Mutating an antibody Fv against the RNA-binding protein KhpA

Target, KhpA: MIADFVAQFAKLIASYPDDVRVEVKEGDETAEILLYANQSDIGKLIGKEGKMIGAIKTVISGCKAKDGMSYRINVEAIK

Starting Fv: VH: QVQLVQSGAEVKKPGASVKVSCKASGYTFTIYAIHWVRQAPGQGLEWMGYIWAEYDETKYNEKFRGKATMTSDTSASTAYMELSSLRSDDTAVYYCARNDSSDFTLAYWGQGTTVTVSS VL: DIVMTQSPSTLSASVGDRVTITCKASQDIDDYLAWYQQKPGKAPKLLISDAKFLESGVPSRFSGSGSGTEFTLTISSLQPDDFATYFCQQSLNFVHTFGQGTKLEIK

Backbone model:
């Protein structure tokens, strides 16, 4: 659910949408979302002053009320 | 492996300038910002600003505007910070650091460059 | 600027103790809070990001909690390697200010 949303959101921003992949590492009350993308898209996904990654985080934080999990998102180059 | 390697220690007289370098490796230099952080002897950490080559962007803590000038050479994967009109209270260790993507936290740090300003 | 205030400034503790360090922000920073460890002569090391997420390789005895304006770093069972100075930092707004630091000393 959240992984699919993050992947679709990232694909709209990415120049190489087919390279976008998402992993979720779950803990007891936390989930880390690992967003992999083409190296050339990392800057776009973070955004100037971190504003793009902050926007993504804000949207997925809305899911916290539904499942009680705290989320962190991190962006990494796929290769 | 992400690595930041800084230039060596400097001893300067008041009124001089110093340029500290920070060479990045293990990632594409332009896609993350290089931040500069100051630590005066026996004191805490002060965020000075960053340079982000992808956006041709610099941000300064206003406390250091006019004192510090941040530049970069993308072809050398190197960031620079120049301190001008040095005073004895500019004596500190100066760190470069690279942000992480999640919340701009400083995940990777250089070893620090000691700048000593004395008469 | 957002002011980050840590307490205590110095903490004396013994190996095996549970210790807690607090960090207060002068305004709501959500969870944009990091914790760093610094040993003498060394660069700071990132321990926790987003208030509660342990960085890779950080021992599980470290934990972070809080949101908004109050945050804590807890070491559940203090080890010899943990004696250091700890800093919090907010990253919601520029300037990305640090707390003044908490020195954790052996008792």

The site spans helical residues of KhpA (including Q39, I42, I46, K57 and K64), the G47–G50 loop, and strand residues T30–E32 and S70–V75. Target residues have no prefix. Antibody residues carry H: or L: for the heavy or light chain and are numbered sequentially along each chain.

All structures and effects on binding here are computed predictions, not measurements. Each variant is made from, and compared with, the working design, meaning the best so far.

Is H:F104M a favourable change for binding the target?

Prediction: Neutral, so it is not kept. In CDR-H3, H:F104 rests against E49 and G50 of the target loop. Methionine holds only G50, while H:S102 gains contact with N74. The aromatic ring appears dispensable here.

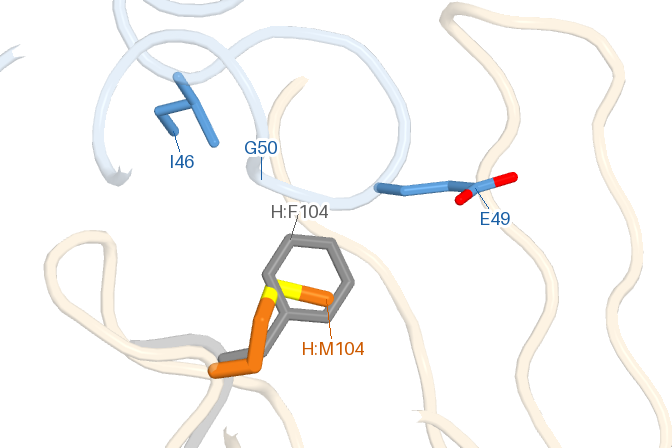
H:F104M beside I46, E49 and G50, with the old side chain gray, the new one orange and target residues blue. In every panel, a dashed line is a polar contact in that particular model; the description keeps to bonds found in a majority of the models.

Would L:F53Y help or hurt the interaction?

Prediction: Hurt, and phenylalanine stays. This CDR-L2 ring lies across the target strands at T30, S70, Y71 and R72. Tyrosine adds only a hydroxyl, which may be hard to accommodate, but the variant cannot be placed reliably, so the cause is uncertain.

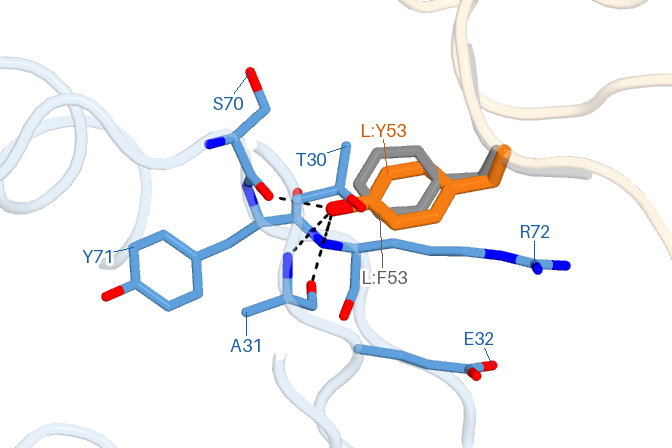
L:F53Y beside T30–E32 and S70–R72.

Does H:Y55F leave binding unchanged?

Prediction: No, modelled binding goes up, and the mutation joins the working design. In CDR-H2, the tyrosine hydrogen-bonds to the G43 backbone and packs against G43, G47 and K48. Phenylalanine gives up the bond but keeps the packing, and H:E54 now meets G43, although H:W52 leaves G47. Perhaps the hydroxyl's bond does not repay the cost of shedding water.

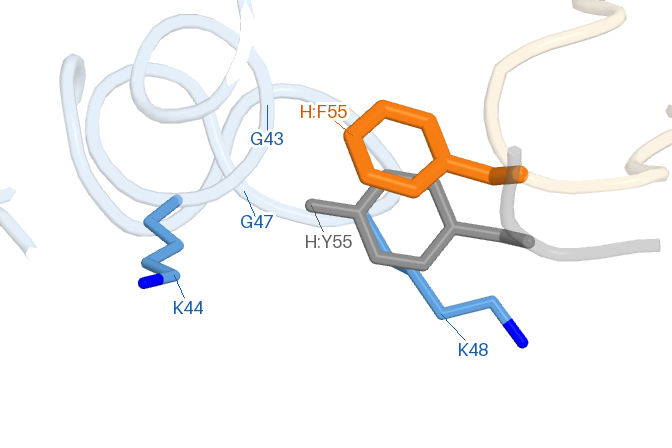
H:Y55F beside G43, K44, G47 and K48.

Does H:E54R/H:E57D/H:S101T/L:F53V make a better or a worse binder?

Prediction: A far worse binder, which is set aside. Beforehand, H:E54 touches G43, H:E57 touches K48, H:S101 hydrogen-bonds to N74 and the V75 backbone, and L:F53 covers the strands. Valine may be too small to replace that ring, but without a dependable model of the complex no single mutation can be blamed.

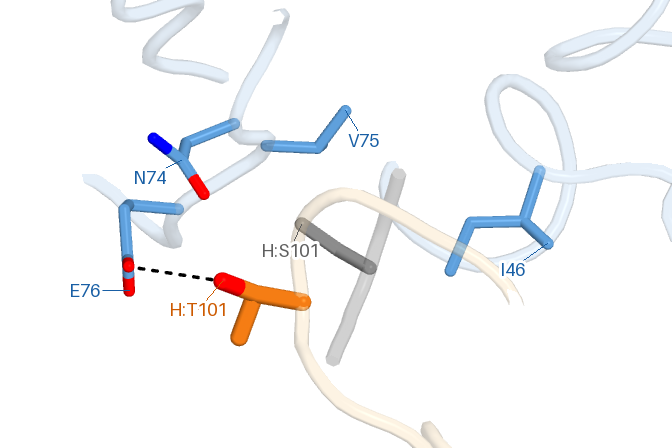
H:S101T beside I46, N74, V75 and E76.

Does H:W52M/H:F55L/L:Y32W/L:F53D give better affinity than the working design?

Prediction: No, far poorer expected affinity, and none is kept. The variant removes the rings of H:W52 (against I46 and E49), H:F55 (against G43, G47 and K48) and L:F53 (on the strands), and enlarges the one beside K57. Lost aromatic packing is a plausible cause, though the new contacts cannot be modelled with confidence.

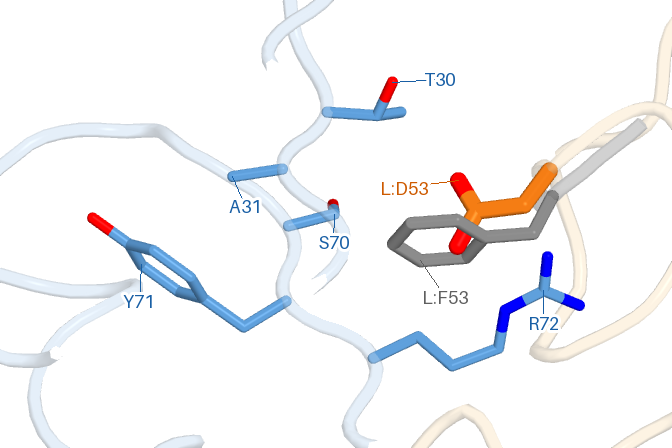
L:F53D, laid onto the earlier design's pose, beside T30, A31 and S70–R72.

Is H:I31N/H:T58I/L:K52V/L:V95P favourable for binding?

Prediction: Yes, favourable, and all four carry forward. In CDR-H1, H:N31 keeps isoleucine's contact with I42 and adds a hydrogen bond to the Q39 backbone. L:K52 sits near the target's K64, so valine, which only grazes T30 and S70, may relieve charge repulsion. The other two positions make no lasting target contact before or after, and H:W52 regains G47. This variant alone cannot assign the credit.

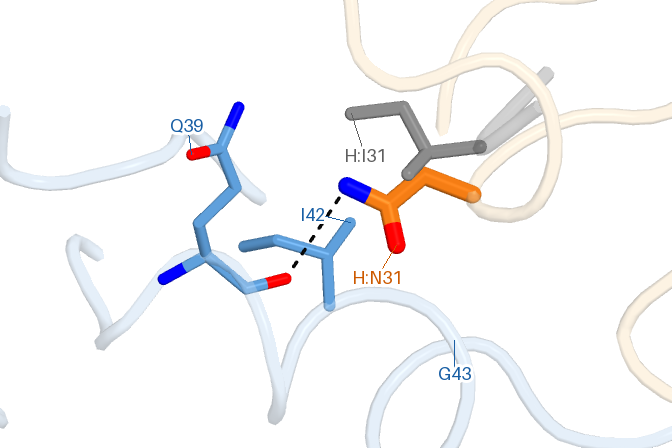
H:I31N beside Q39, I42 and G43.

Would the reversal H:N31I help or hurt?

Prediction: Neither, really, and asparagine stays. Isoleucine packs against Q39 and I42 without the backbone hydrogen bond, and H:W52 loses G47. The previous gain therefore probably owes more to one or more of the other three mutations.

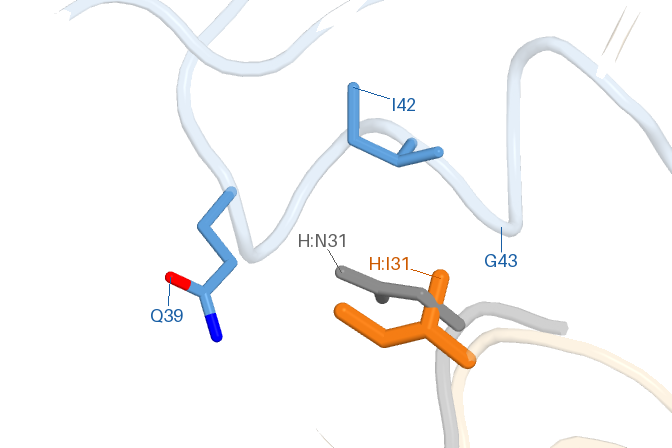
H:N31I beside Q39, I42 and G43.

Does L:Y32Q leave binding unchanged?

Prediction: Yes, about unchanged, and tyrosine stays. This CDR-L1 ring leans on K57, whereas glutamine hydrogen-bonds to it, and H:F104 loses contact with E49. The polar contact seems a fair exchange for the packing.

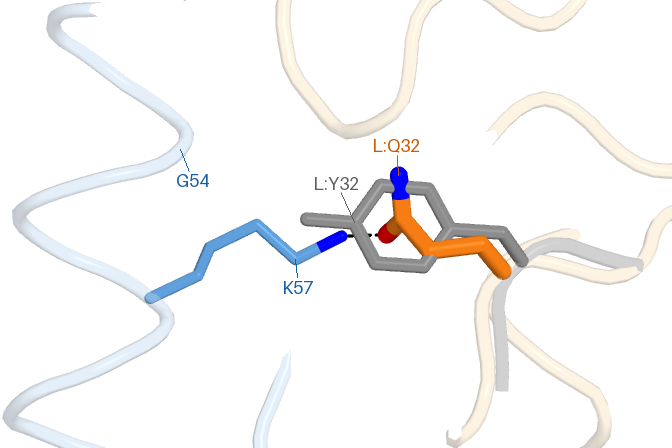
L:Y32Q beside G54 and K57.

Does H:D100T make a better or a worse binder?

Prediction: A better binder, which becomes the working design. Aspartate and threonine alike only brush N74, but the backbone of nearby H:S102 gains a hydrogen bond to it. The benefit may be indirect, with threonine helping CDR-H3 settle against the target strand.

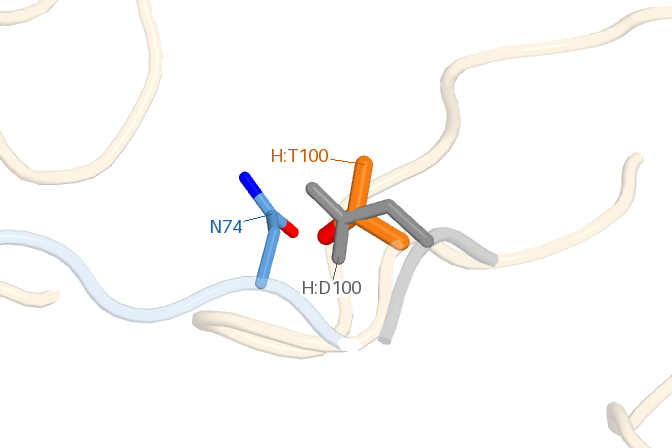
H:D100T beside N74.

Does H:N31L/H:S102M/L:D31E/L:F53M improve on the working design's affinity?

Prediction: No, computed affinity is far poorer, and the variant is dropped. L:F53 spans T30–E32 and S70–R72, but methionine reaches only R72. The hydrogen bonds from H:N31 to Q39 and H:S102 to N74 disappear. L:E31 keeps aspartate's salt bridge to K64 but not to K57, which pairs with H:D103 instead. H:Y32 and H:S101 also leave I46, so the damage may have several sources.

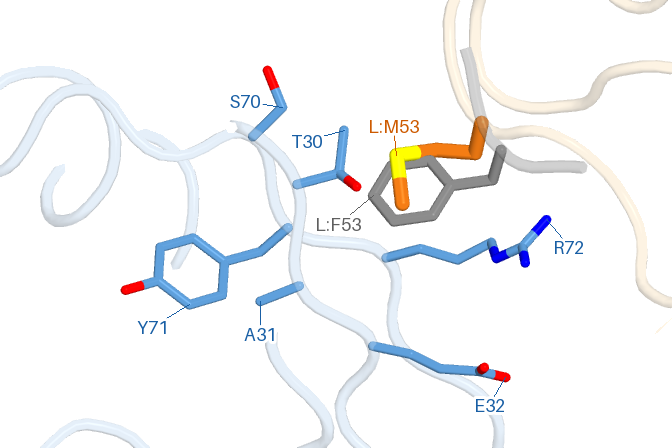
L:F53M beside T30–E32 and S70–R72.

Is H:E57T a favourable change?

Prediction: No, unfavourable, and glutamate stays. Although H:E57 lies near the like-charged E49, it hydrogen-bonds to that residue's backbone. The shorter threonine still touches K48 but loses the bond, and H:K59 stops packing against E49. These losses apparently outweigh any relief from repulsion.

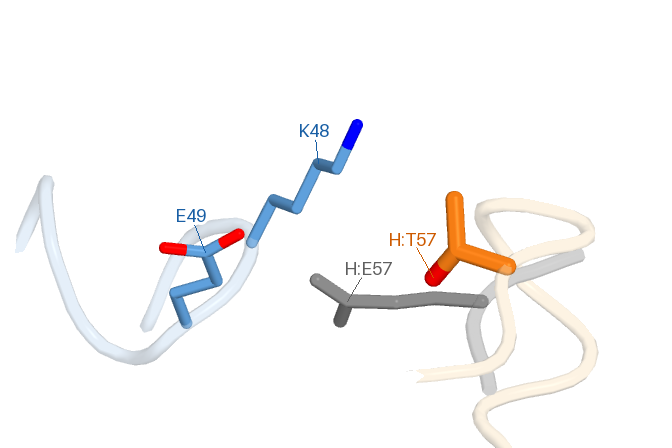
H:E57T beside K48 and E49.

Would H:Y50W/L:D31Q/L:S49G/L:F53M help or hurt?

Prediction: Hurt, by a wide margin, and none is kept. Neutral L:Q31 forfeits the salt bridges to K57 and K64, and glycine removes the hydrogen bond from framework residue L:S49 to R72. L:M53 keeps much of the ring's footprint but misses A31 and E32. Either ring at H:50 scarcely reaches E49. New hydrogen bonds from H:S102 to K57 and I73 seem unable to offset the light-chain losses.

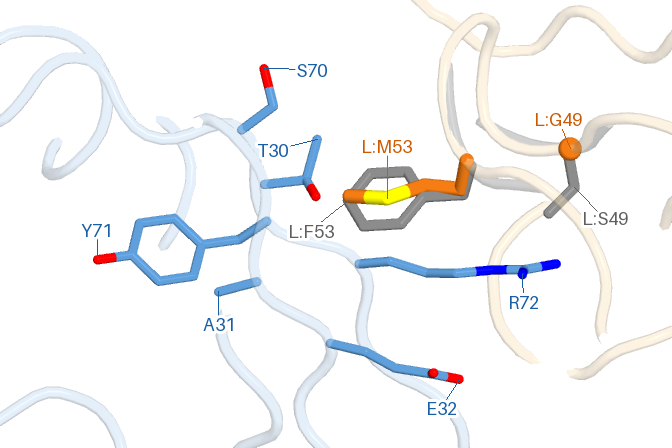
L:F53M and L:S49G beside T30–E32 and S70–R72.

Does H:N31L/H:E57Y/L:Y32W/L:F94Q leave binding unchanged?

Prediction: No, modelled binding falls sharply, and the working design stands. H:L31 touches Q39 but loses the backbone bond and I42. In CDR-L3, L:Q94 hardly meets E49, where phenylalanine packs. H:Y57 does hydrogen-bond to E49, and L:W32 adds G54 to its K57 contact, but H:Y32, H:W52 and H:K59 all lose packing. The larger rings may unsettle the overall fit.

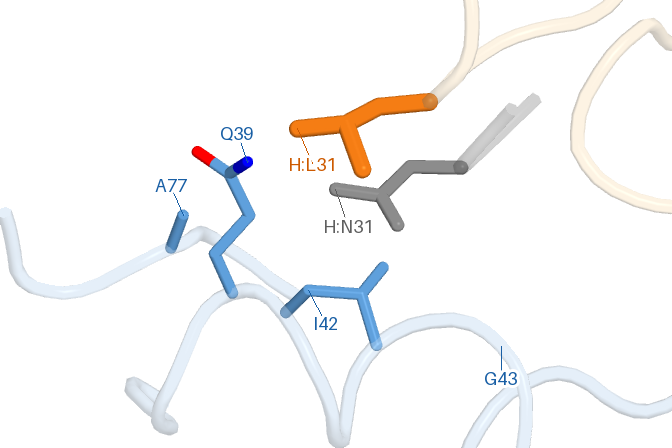
H:N31L beside Q39, I42, G43 and A77.

Does H:F55Y/H:S101T/H:S102L/L:D31T make a better or a worse binder?

Prediction: A far worse binder, which is not kept. H:Y55 restores the G43 hydrogen bond, undoing an earlier favourable mutation. H:T101 preserves serine's contacts, while H:L102 packs along R72–N74 but loses its backbone bond to N74. L:T31 gives up the salt bridges to K57 and K64, a likely cost even though H:D103 picks up K57.

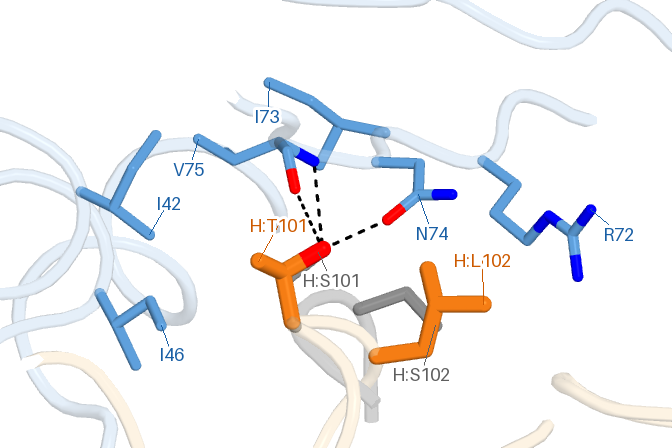
H:S101T and H:S102L beside I42, I46 and R72–V75.

Does H:Y32W/L:Y32H/L:F53L/L:F94V give better affinity than the working design?

Prediction: No, far poorer expected affinity, so it is discarded. H:W32 still covers I42 and I46 but lacks tyrosine's hydrogen bond to the V75 backbone. The smaller light-chain residues all retreat: L:H32 skims K57, L:L53 keeps only E32 and R72, and L:V94 leaves E49. H:S102 also loses R72 and N74. A new salt bridge from L:D31 to R72 apparently cannot compensate.

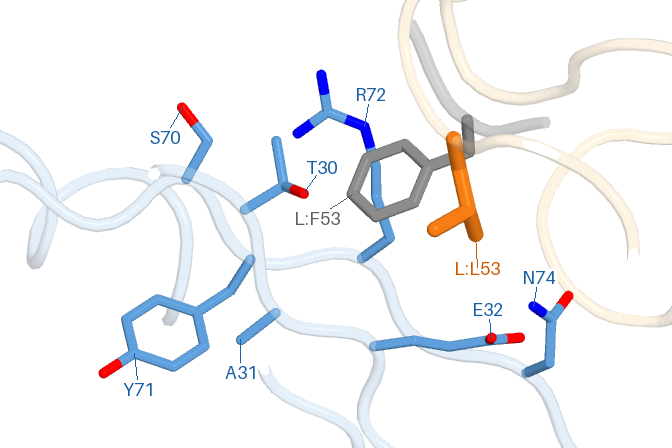
L:F53L beside T30–E32, S70–R72 and N74.

Is H:S102D favourable for binding?

Prediction: No, unfavourable, and serine stays. Serine sits against R72 and bonds to N74 through its backbone. Aspartate loses these contacts and touches I73, forming no salt bridge with R72. A small, neutral side chain seems to suit this spot better.

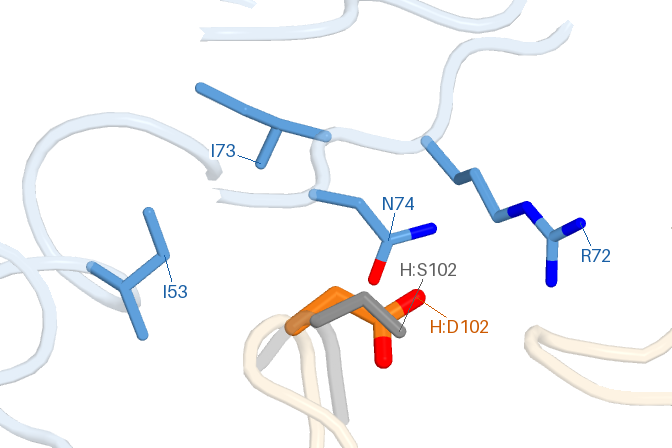
H:S102D beside I53 and R72–N74.

The best design overall carries H:I31N/H:Y55F/H:T58I/H:D100T/L:K52V/L:V95P. It is predicted to bind far better than the start, with a confidently modelled interface.

Final Fv: VH: QVQLVQSGAEVKKPGASVKVSCKASGYTFTNYAIHWVRQAPGQGLEWMGYIWAEFDEIKYNEKFRGKATMTSDTSASTAYMELSSLRSDDTAVYYCARNTSSDFTLAYWGQGTTVTVSS VL: DIVMTQSPSTLSASVGDRVTITCKASQDIDDYLAWYQQKPGKAPKLLISDAVFLESGVPSRFSGSGSGTEFTLTISSLQPDDFATYFCQQSLNFPHTFGQGTKLEIK

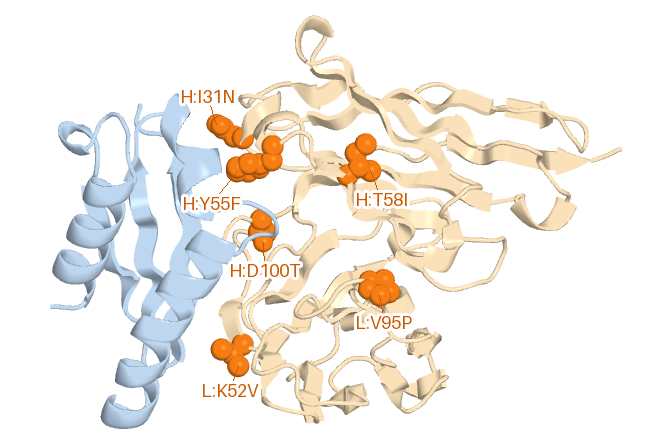
The whole final complex, with the target pale blue, the binder pale orange and side chains that differ from the start as orange spheres.

On the light chain, the predictions favour phenylalanine at L:53, spread across the target strands. Even tyrosine fares worse, and every other replacement appears in a much poorer variant, though always alongside further mutations. The target's basic residues are met by acidic and polar partners: L:D31 for K57 and K64, L:D50 for K57, and L:E55 and L:S49 for R72. A neutral residue at L:52 may suit this patch better than lysine.

On the heavy chain, they favour phenylalanine at H:55 against G47 and K48, glutamate at H:57 reaching the E49 backbone, threonine at H:100, and serine at H:102 beside R72 and N74. The best design also retains H:Y32, H:W52 and H:S101 around I46, and H:K59 and L:F94 at E49, although no single mutation tests them. H:31, H:104 and L:32 each tolerate an alternative.

The predictions argue against adding hydroxyls to the rings at H:55 and L:53, placing an acid at H:102, or stripping several aromatic contacts or salt bridges at once.